The starting design was an antibody Fv directed at immunity protein 50 of a polymorphic toxin system from the Rhizobium/Agrobacterium group, possibly just one domain of it. The Fv sat mainly on the target's loops. Every structure and effect described here was computed, and none was measured.

Target sequence: MVIDNFDDLPLAKCWEYRFVEELVVKRISPVGFLDIKMVLTKQVPASSERITVHFDQCVEFRPDRMFILSGLDLQIEPKRSAFFEEVRFRIFDRENDAFEFLCGGFIFEIANVP

Starting design: VH: EVKLEESGGGLVQPGGSMKLSCVASGFTFSEKNMNWVRQSPEKGLEWVAEIKSKFNDYGTHYAESVKGRFTISRDDSKSSVYLQMNNLRPEDTGIYYCTRKQFLESYYWGQGTLVTVSA VL: DIVLTQSPASLAVSLGQRATISCRASESVKHDIFQFFNWFQQKPGQPPKLLIYSGAYLSSGVPARFSGSGSGTDFSLNIHPMEEDDIAMYFCQQLYSDPKTFGGGTKLEIK

The two are predicted to dock like this:
């Protein structure tokens, strides 16, 4: 199941997936735009229940120490930027302020492997 | 390939009206902000107007020199942006370019259409 | 409004030599790590063409003899070695705040 818009975001049930199994930050342009991938699980050590989210056209990535490992409350909110006209969302951890960034879009991939 | 094609320029008397068109291709038009920039020997390159994409509710912005006289609009179904110019003045004379930018890494210009405002 | 002051207004450079064009912004055009600043080339009868984006990066298809440098308020465009194909007008642009503004241009010629 793929969720790529704000109105369908609750279908991801991302509040159930609090633990980061994998974080990938990839530079996609000379100026420093990023793609960010997170693989989230319900518990540690990881179970088969997990979701993957991809954030594209990311800017202003601000991680705070290793707090990303403390369990998180992933939030995605609509956000307009005075500087980046294609930015549409603000992404942050409400629980521990483990990170904050802006992005152009997101895609949740919910793998229920048979 | 991104392409922008302006049309509708020509000769007009002061106080007259003219409508410029720009047809776009090679990108998802409805998701991009569009701009008009003009160029004259006296003033060089001068931003004129912007219309935002659907993601910013099609908001419009104008240079002070044209506010109240010019109207920017778009038709996403035709991949087109328009500039309605009313009460034209000699200082509006120039080449009008349709432009599009994306983030910091691309900026595209059309070929331009000449507007001459002369008695 | 952010005023961009280009210098010189006109420059003549011998073939094979270095051309340097400067642009000064009346206030910083930097946000975070990003420079909201472009260089354009315009040949007679043609629209402007993007040369350098974000102060330093070559646009696709632009020869390596072009380079951009600077940060904040002070930016430079360098051409080395100068070739006949480089005879053109050059404009800087800021995208930091509205209204978006351009420099007055620099006419580059062969000496």
């Amino acid at each position: 199941m793929v969720i790529d818009n704000f109105d369908d975001l609750p279908l991801a049930k991302c509040w159930e997936y609090r633990f980061v199994e994998e974080l990938v930050v990839k530079r996609i342009s000379p100026v420093g735009f990023l793609d960010i991938k997170m693989v989230l699980t319900k518990q540690v050590p990881a179970s088969s229940e997990r979701i993957t989210v991809h954030f594209d056209q990311c800017v202003e990535f601000r991680p705070d120490r290793m707090f990303i490992l403390s369990g998180l409350d992933l939030q995605i909110e609509p956000k307009r930027s005075a500087f980046f006209e294609e930015v549409r969302f603000r992404i942050f951890d409400r629980e521990n302020d483990a990170f904050e960034f802006l992005c152009g879009g997101f895609i949740f991939e919910i793998a229920n492997v048979p | 390939e991104v392409k922008l094609e302006e049309s509708g320029g020509g000769l007009v008397q002061p106080g007259g009206s003219m409508k410029l068109s720009c047809v776009a291709s090679g990108f998802t038009f409805s998701e991009k902000n569009m701009n008009w920039v003009r160029q004259s020997p006296e003033k060089g390159l001068e931003w004129v107007a912007e219309i935002k994409s659907k993601f910013n509710d099609y908001g419009t912005h104008y240079a002070e020199s044209v506010k109240g006289r010019f109207t920017i609009s778009r038709d996403d179904s035709k991949s087109s942006v328009y500039l309605q110019m009313n009460n034209l003045r000699p200082e509006d004379t120039g080449i009008y370019y349709c432009t599009r930018k994306q983030f910091l890494e691309s900026y595209y210009w059309g070929q331009g259409t000449l507007v001459t405002v002369s008695a | 409004d952010i005023v961009l002051t280009q210098s010189p207004a006109s420059l003549a450079v011998s073939l094979g030599q270095r051309a340097t064009i400067s642009c000064r912004a009346s206030e910083s055009v930097k946000h975070d790590i990003f420079q909201f600043f472009n260089w354009f080339q315009q040949k007679p009868g043609q629209p402007p063409k993007l040369l350098i984006y974000s102060g330093a990066y070559l646009s696709s298809g632009v020869p390596a003899r072009f380079s951009g440098s600077g940060s904040g308020t002070d930016f430079s465009l360098n051409i080395h070695p100068m070739e006949e194909d480089d005879i053109a007008m050059y404009f800087c642009q800021q995208l930091y705040s509205d209204p978006k503004t351009f420099g007055g241009g620099t006419k580059l010629e062969i000496k």

Numbering runs sequentially along each chain. Binder residues are labelled heavy or light, and unlabelled residues belong to the target. The light chain and heavy CDR3 covered a hydrophobic patch formed by Pro30, Val31, Phe33, Phe83 and Phe84. Beside it, the heavy chain met the charged side chains of Arg80, Glu85 and Arg88.

Step 1 combined heavy p.Asn33Arg with light p.His31Lys, p.Ser54Asp and p.Tyr57Gly. Heavy Asn33 had hydrogen-bonded to Glu85, and light His31 to Glu60 while lying against Phe83 and Phe84. Light Ser54 and Tyr57 had touched Val31. This sequence was predicted to bind far more loosely. No reliable pose emerged, perhaps because charges had arrived beside hydrophobic surface just as a ring was removed.

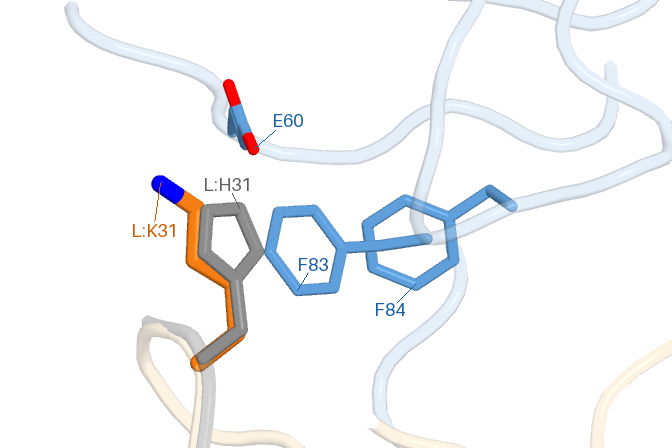
Light p.His31Lys near Glu60, Phe83 and Phe84, with the old side chain gray, the new one orange and target residues blue. Dashes in these pictures mark polar contacts in a single prediction; only those that persist from model to model count as bonds in the text.

Step 2 tried heavy p.Asn56Tyr and p.Gln102His. The asparagine had hydrogen-bonded to Arg80, and the glutamine had grazed Glu86. Predicted binding held. Heavy Tyr56 lay against Arg80 and Glu85 and bonded to the Ser81 backbone, while heavy Phe55 gained Lys79 and Arg80. These extra contacts brought no clear benefit, and the start remained the working design.

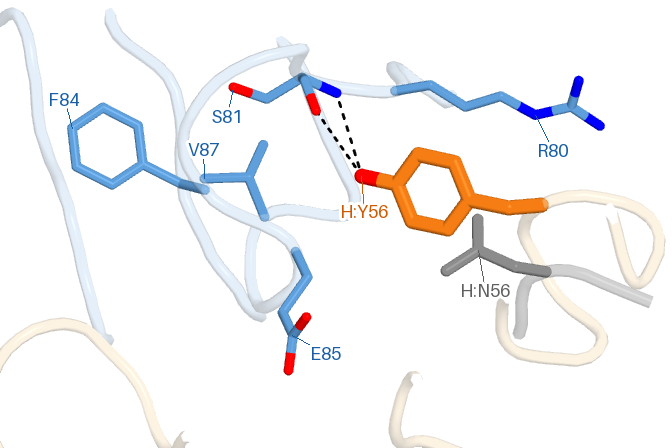
Heavy p.Asn56Tyr with Arg80, Ser81 and Glu85.

Step 3 made heavy p.Asn33Lys, p.Glu50Gly and p.Phe55Lys, plus light p.Tyr53Gln. In order, the old residues had bonded to Glu85, sat near its like charge, leaned on Arg88 and covered Val31. The binder was expected to bind much less tightly. Its placement became uncertain, plausibly because two aromatic contacts were gone and a lysine could now face Arg88.

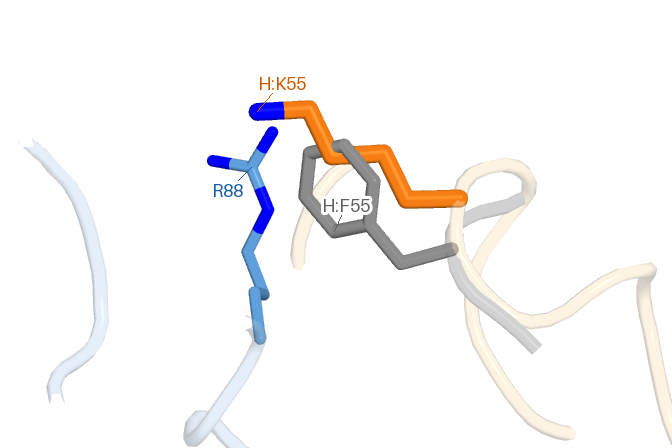
Heavy p.Phe55Lys beside Arg88, laid onto the earlier pose.

Step 4 introduced heavy p.Lys32Arg, p.Asn33Leu and p.Leu104Gln. The lysine had no lasting contact, the asparagine held Glu85, and the leucine touched Phe33. In the model, the binder was no more or less sticky, and the mutations were dropped. Heavy Leu33 bonded to Glu85 through its backbone, and heavy Gln104 still met Phe33. Heavy Lys101 lost its salt bridge to Glu85, but the repulsion from heavy Glu50 also vanished, so the two may have cancelled.

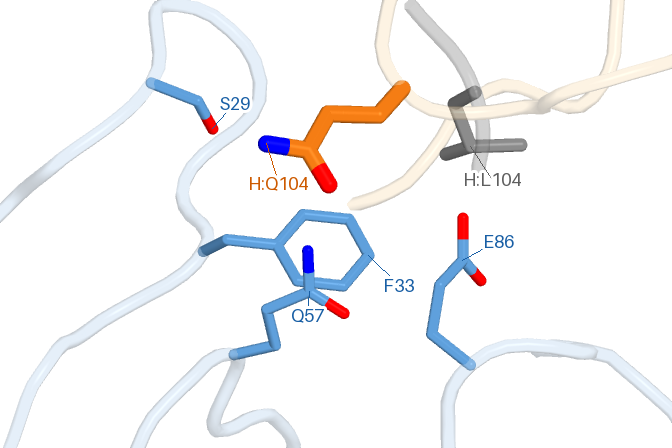
Heavy p.Leu104Gln with Ser29, Phe33, Gln57 and Glu86.

Step 5 joined heavy p.Lys101Pro and p.Glu105Ile to light p.Lys30Ser and p.Ser59Gln. Heavy Lys101 had paired with Glu85 and heavy Glu105 had touched Phe33, whereas neither light residue had a steady partner. The computed verdict was a badly impaired binder. With no dependable pose, the cause could not be assigned, although heavy CDR3 may have changed shape.

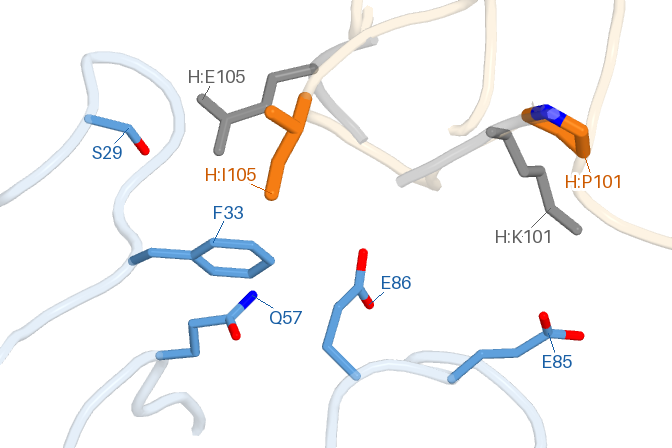
Heavy p.Glu105Ile and p.Lys101Pro near Phe33, Glu85 and Glu86.

Step 6 made light p.Asp32Gly and p.Phe37Met. The aspartate had only brushed Glu60, and the phenylalanine had no regular target contact. The sequence was predicted to bind far more loosely, and it found no settled pose. The contacts do not explain this, though either residue might have supported light CDR1.

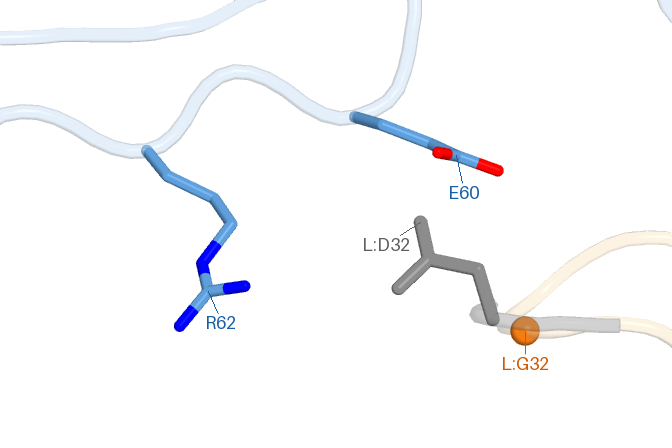
Light p.Asp32Gly near Glu60 and Arg62.

Step 7 combined heavy p.Gln102Arg with light p.Phe36Asn and p.Tyr57Asp. Heavy Gln102 had skimmed Glu86, light Phe36 had rested on Phe83 and Phe84, and light Tyr57 on Pro30 and Val31. Predicted binding worsened sharply, leaving no trustworthy pose. Small polar side chains were probably poor cover for these hydrophobic surfaces.

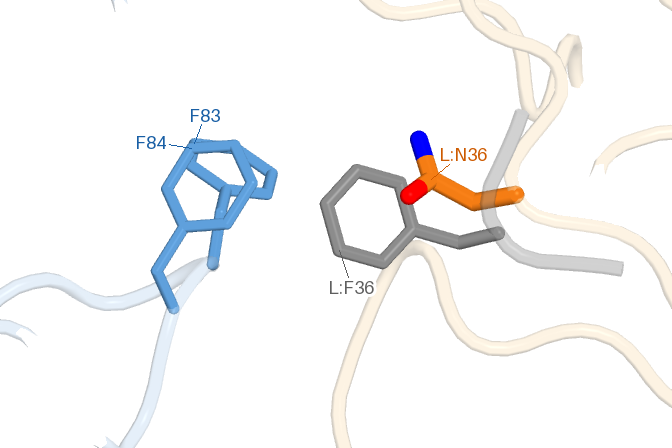
Light p.Phe36Asn beside Phe83 and Phe84, laid onto the earlier pose.

Step 8 tested heavy p.Asn33Ile and p.Lys101Phe, replacing a hydrogen bond and a salt bridge to Glu85. The binder was expected to bind about as tightly, and the working design stayed. The isoleucine lay against Glu85, the phenylalanine hardly reached it, and heavy Glu50 no longer sat close. As in step 4, this salt bridge looked dispensable, at least when the repulsion left with it.

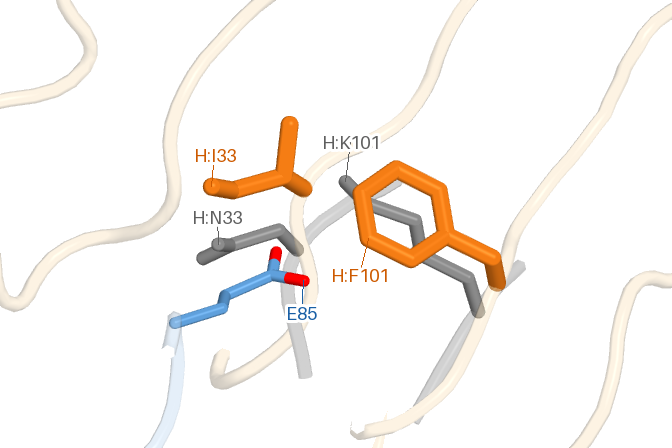
Heavy p.Asn33Ile and p.Lys101Phe around Glu85.

Step 9 made heavy p.Phe103Ile and light p.Phe34Gly. Both rings had touched Phe33 and Phe84, the heavy one also reaching Gln57 and Glu86, and the light one Val31, Gly32 and Val59. The modelled binder became far less sticky and could not be placed reliably. Shrinking both side chains probably hollowed out the hydrophobic centre.

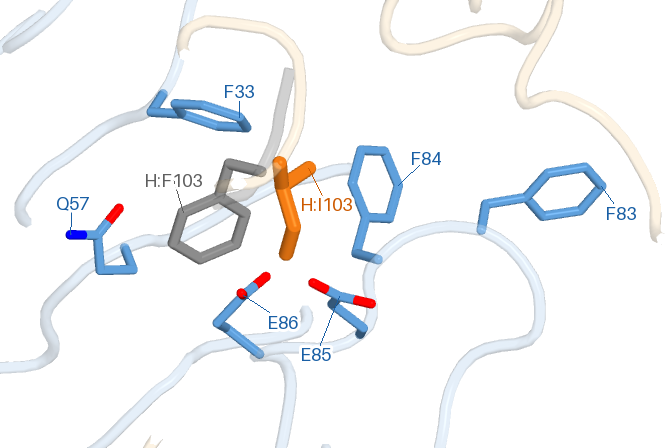
Heavy p.Phe103Ile with Phe33, Gln57, Phe84 and Glu86, laid onto the earlier pose.

Step 10 paired light p.Phe36Leu with p.Tyr96Arg. Both old rings had leaned on Phe83, and light Phe36 also on Phe84. The computed verdict was an impaired binder, though less severely than in step 9. The pose was again uncertain. Leucine may have preserved some hydrophobic cover, but neither replacement offered a ring.

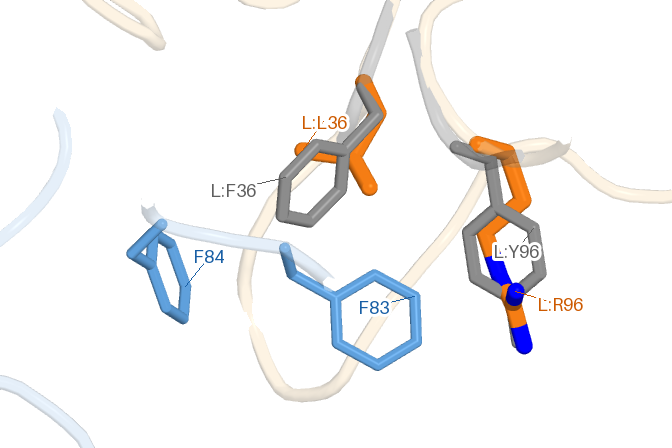
Light p.Phe36Leu and p.Tyr96Arg beside Phe83 and Phe84.

Step 11 brought together heavy p.Asn33Leu, p.Asn56Tyr and p.Leu104Gln with light p.Asp98Ser. The heavy residues had contacted Glu85, Arg80 and Phe33 respectively, and the light aspartate had no steady partner. This sequence was predicted to bind more tightly and became the working design. Heavy Tyr56 now bonded to the backbone of Ser81, Phe84 and Val87, and heavy Phe55 gained Lys79 and Arg80. Glu85 again parted from heavy Glu50 and Lys101. The better-seated tyrosine may have helped, but each heavy mutation had already appeared in a neutral step, so none earned sole credit.

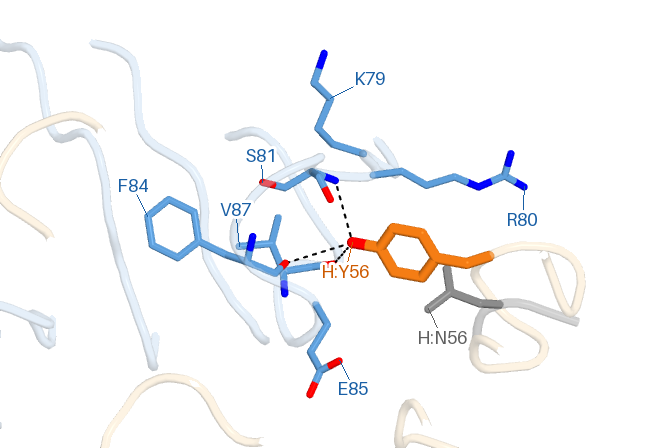
Heavy p.Asn56Tyr with Arg80, Ser81, Phe84, Glu85 and Val87.

Step 12 made heavy p.Phe55Leu and p.Tyr56Phe, with light p.Phe34Ile and p.Phe36Tyr. The heavy pair had gripped the loop around Arg80, and the light pair had covered the hydrophobic patch. Predicted binding worsened greatly, and no convincing pose remained. Even conservative mutations can remove something specific, here including the hydroxyl that had likely anchored heavy Tyr56 to the target backbone.

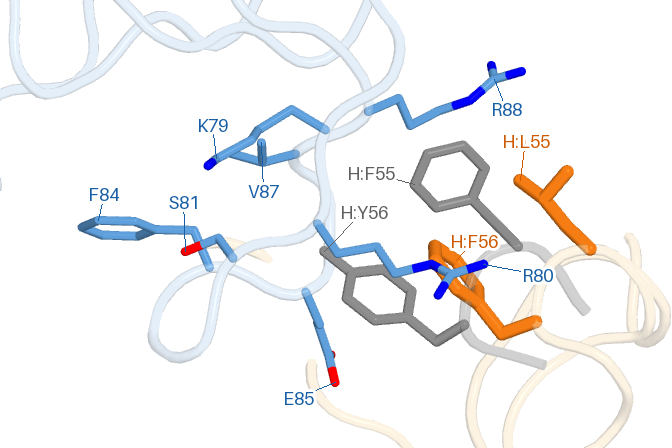
Heavy p.Tyr56Phe and p.Phe55Leu near Arg80, Ser81 and Arg88, laid onto the earlier pose.

Step 13 tried heavy p.Lys101Pro and light p.Tyr57Val. By now the lysine only grazed Glu85, while the tyrosine covered Pro30 and Val31 and bonded to the Pro30 backbone. The binder was expected to bind more tightly, and both mutations were kept. Light Val57 still touched Pro30, heavy Gln104 reached Val31, and heavy Arg100 formed a salt bridge with Glu85. The proline may have reshaped heavy CDR3 favorably. Its presence in step 5 shows why a losing combination cannot condemn each member.

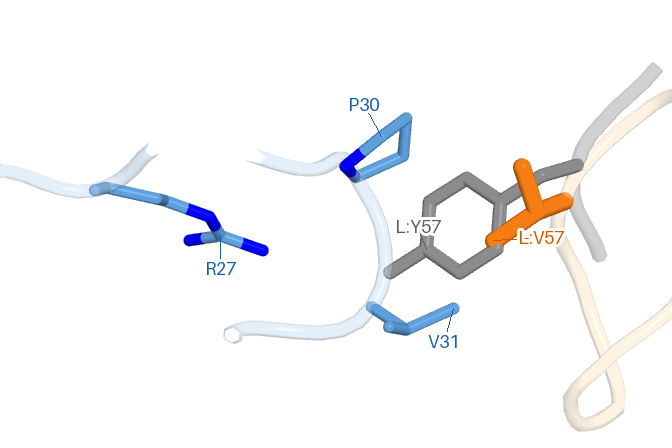
Light p.Tyr57Val near Arg27, Pro30 and Val31.

Step 14 introduced heavy p.Lys32Arg and p.Asp57Glu, with light p.Lys30Leu. Heavy Lys32 had brushed Glu85, heavy Asp57 had paired with Arg80, and light Lys30 had no stable contact. The modelled binder became stickier, and this became the working design. Heavy Arg32 took over the Glu85 salt bridge from heavy Arg100, and heavy Glu57 kept its bridge while also lying along Arg80. Heavy Gln104 lost a bond to Glu86. Longer reach may have improved both charge pairs, although neither was tested alone.

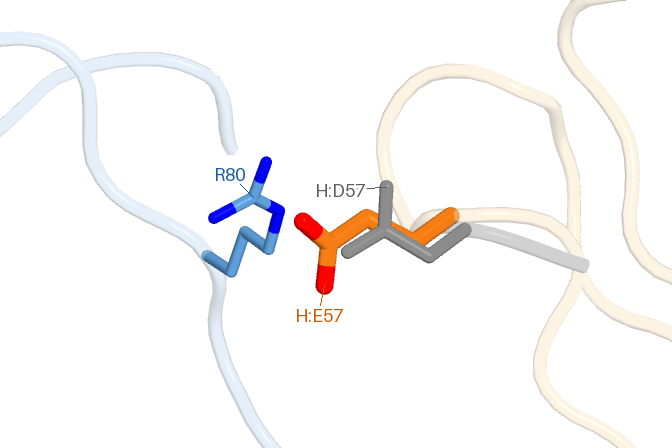
Heavy p.Asp57Glu with Arg80.

Step 15 combined heavy p.Phe55Val and p.Tyr56Glu with light p.Phe36Ser. The heavy rings had held the Arg80 loop, and the light ring had met Phe83 and Phe84. The computed verdict was a badly impaired binder. The valine and serine made no lasting contact, the new glutamate touched only Arg80, and heavy Glu57 lost its salt bridge. An added opposite charge apparently could not make up for the missing rings and backbone bonds.

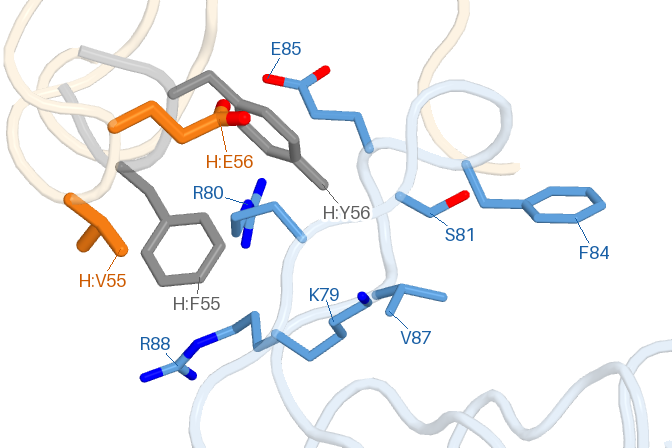
Heavy p.Tyr56Glu and p.Phe55Val near Lys79, Arg80, Glu85 and Arg88.

Step 16 made heavy p.Tyr56Thr and light p.Tyr53Trp. The heavy tyrosine had bonded to the backbone of Ser81, Phe84 and Val87, and the light one had covered Val31. The sequence was predicted to bind far more loosely. Light Trp53 added Pro30, but heavy Thr56 scarcely reached Arg80, and heavy Phe55 lost Lys79 and Arg88. Threonine was probably too short to deliver its hydroxyl, though the tryptophan may have contributed to the decline.

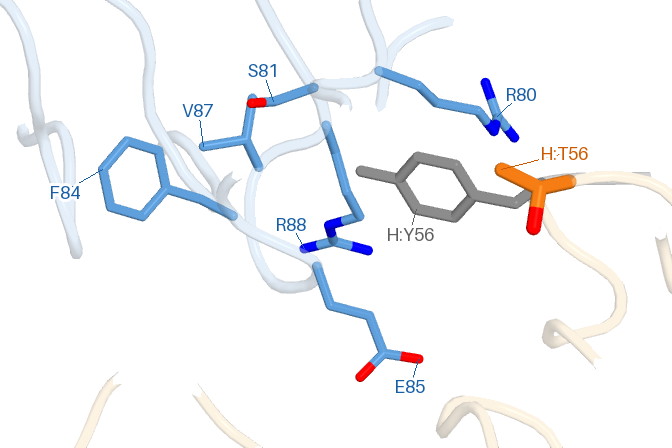
Heavy p.Tyr56Thr with Arg80, Ser81, Phe84 and Val87.

The best design overall came from step 14 and carried the mutations of steps 11, 13 and 14. It was predicted to bind far better than the start, with moderate confidence in the modelled interface.

Final design: VH: EVKLEESGGGLVQPGGSMKLSCVASGFTFSERLMNWVRQSPEKGLEWVAEIKSKFYEYGTHYAESVKGRFTISRDDSKSSVYLQMNNLRPEDTGIYYCTRPQFQESYYWGQGTLVTVSA VL: DIVLTQSPASLAVSLGQRATISCRASESVLHDIFQFFNWFQQKPGQPPKLLIYSGAVLSSGVPARFSGSGSGTDFSLNIHPMEEDDIAMYFCQQLYSSPKTFGGGTKLEIK

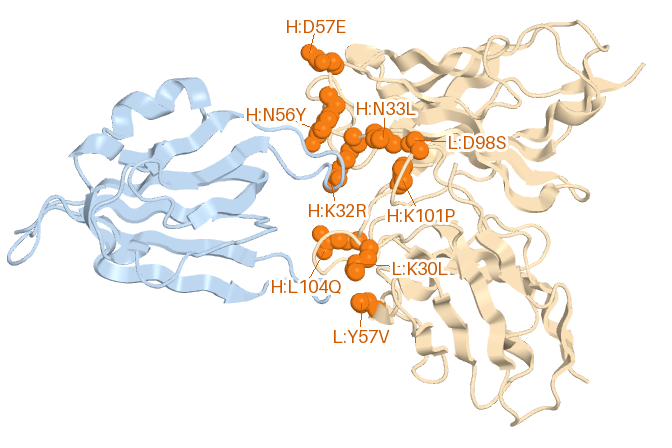
The final complex, with the target pale blue, the binder pale orange and side chains that differ from the start as orange spheres.

The predictions favored aromatic cover over Val31, Phe33, Phe83 and Phe84, supplied by heavy Phe103 and light His31, Phe34, Phe36, Tyr53 and Tyr96. At the Pro30 edge, a valine at light 57 sufficed. Along the Arg80 loop, they favored heavy Phe55 for packing and heavy Tyr56 for reaching the backbone. The preferred charge pairs were heavy Glu57 with Arg80 and heavy Arg32 with Glu85, alongside uncharged leucine at heavy 33, proline at heavy 101 and glutamine at heavy 104.

They disfavored combinations that shrank the central rings, put charges against the hydrophobic patch, placed a basic residue at heavy 33 or replaced heavy Tyr56 once it was seated. Because mutations always came in groups, each single-position preference remains an inference.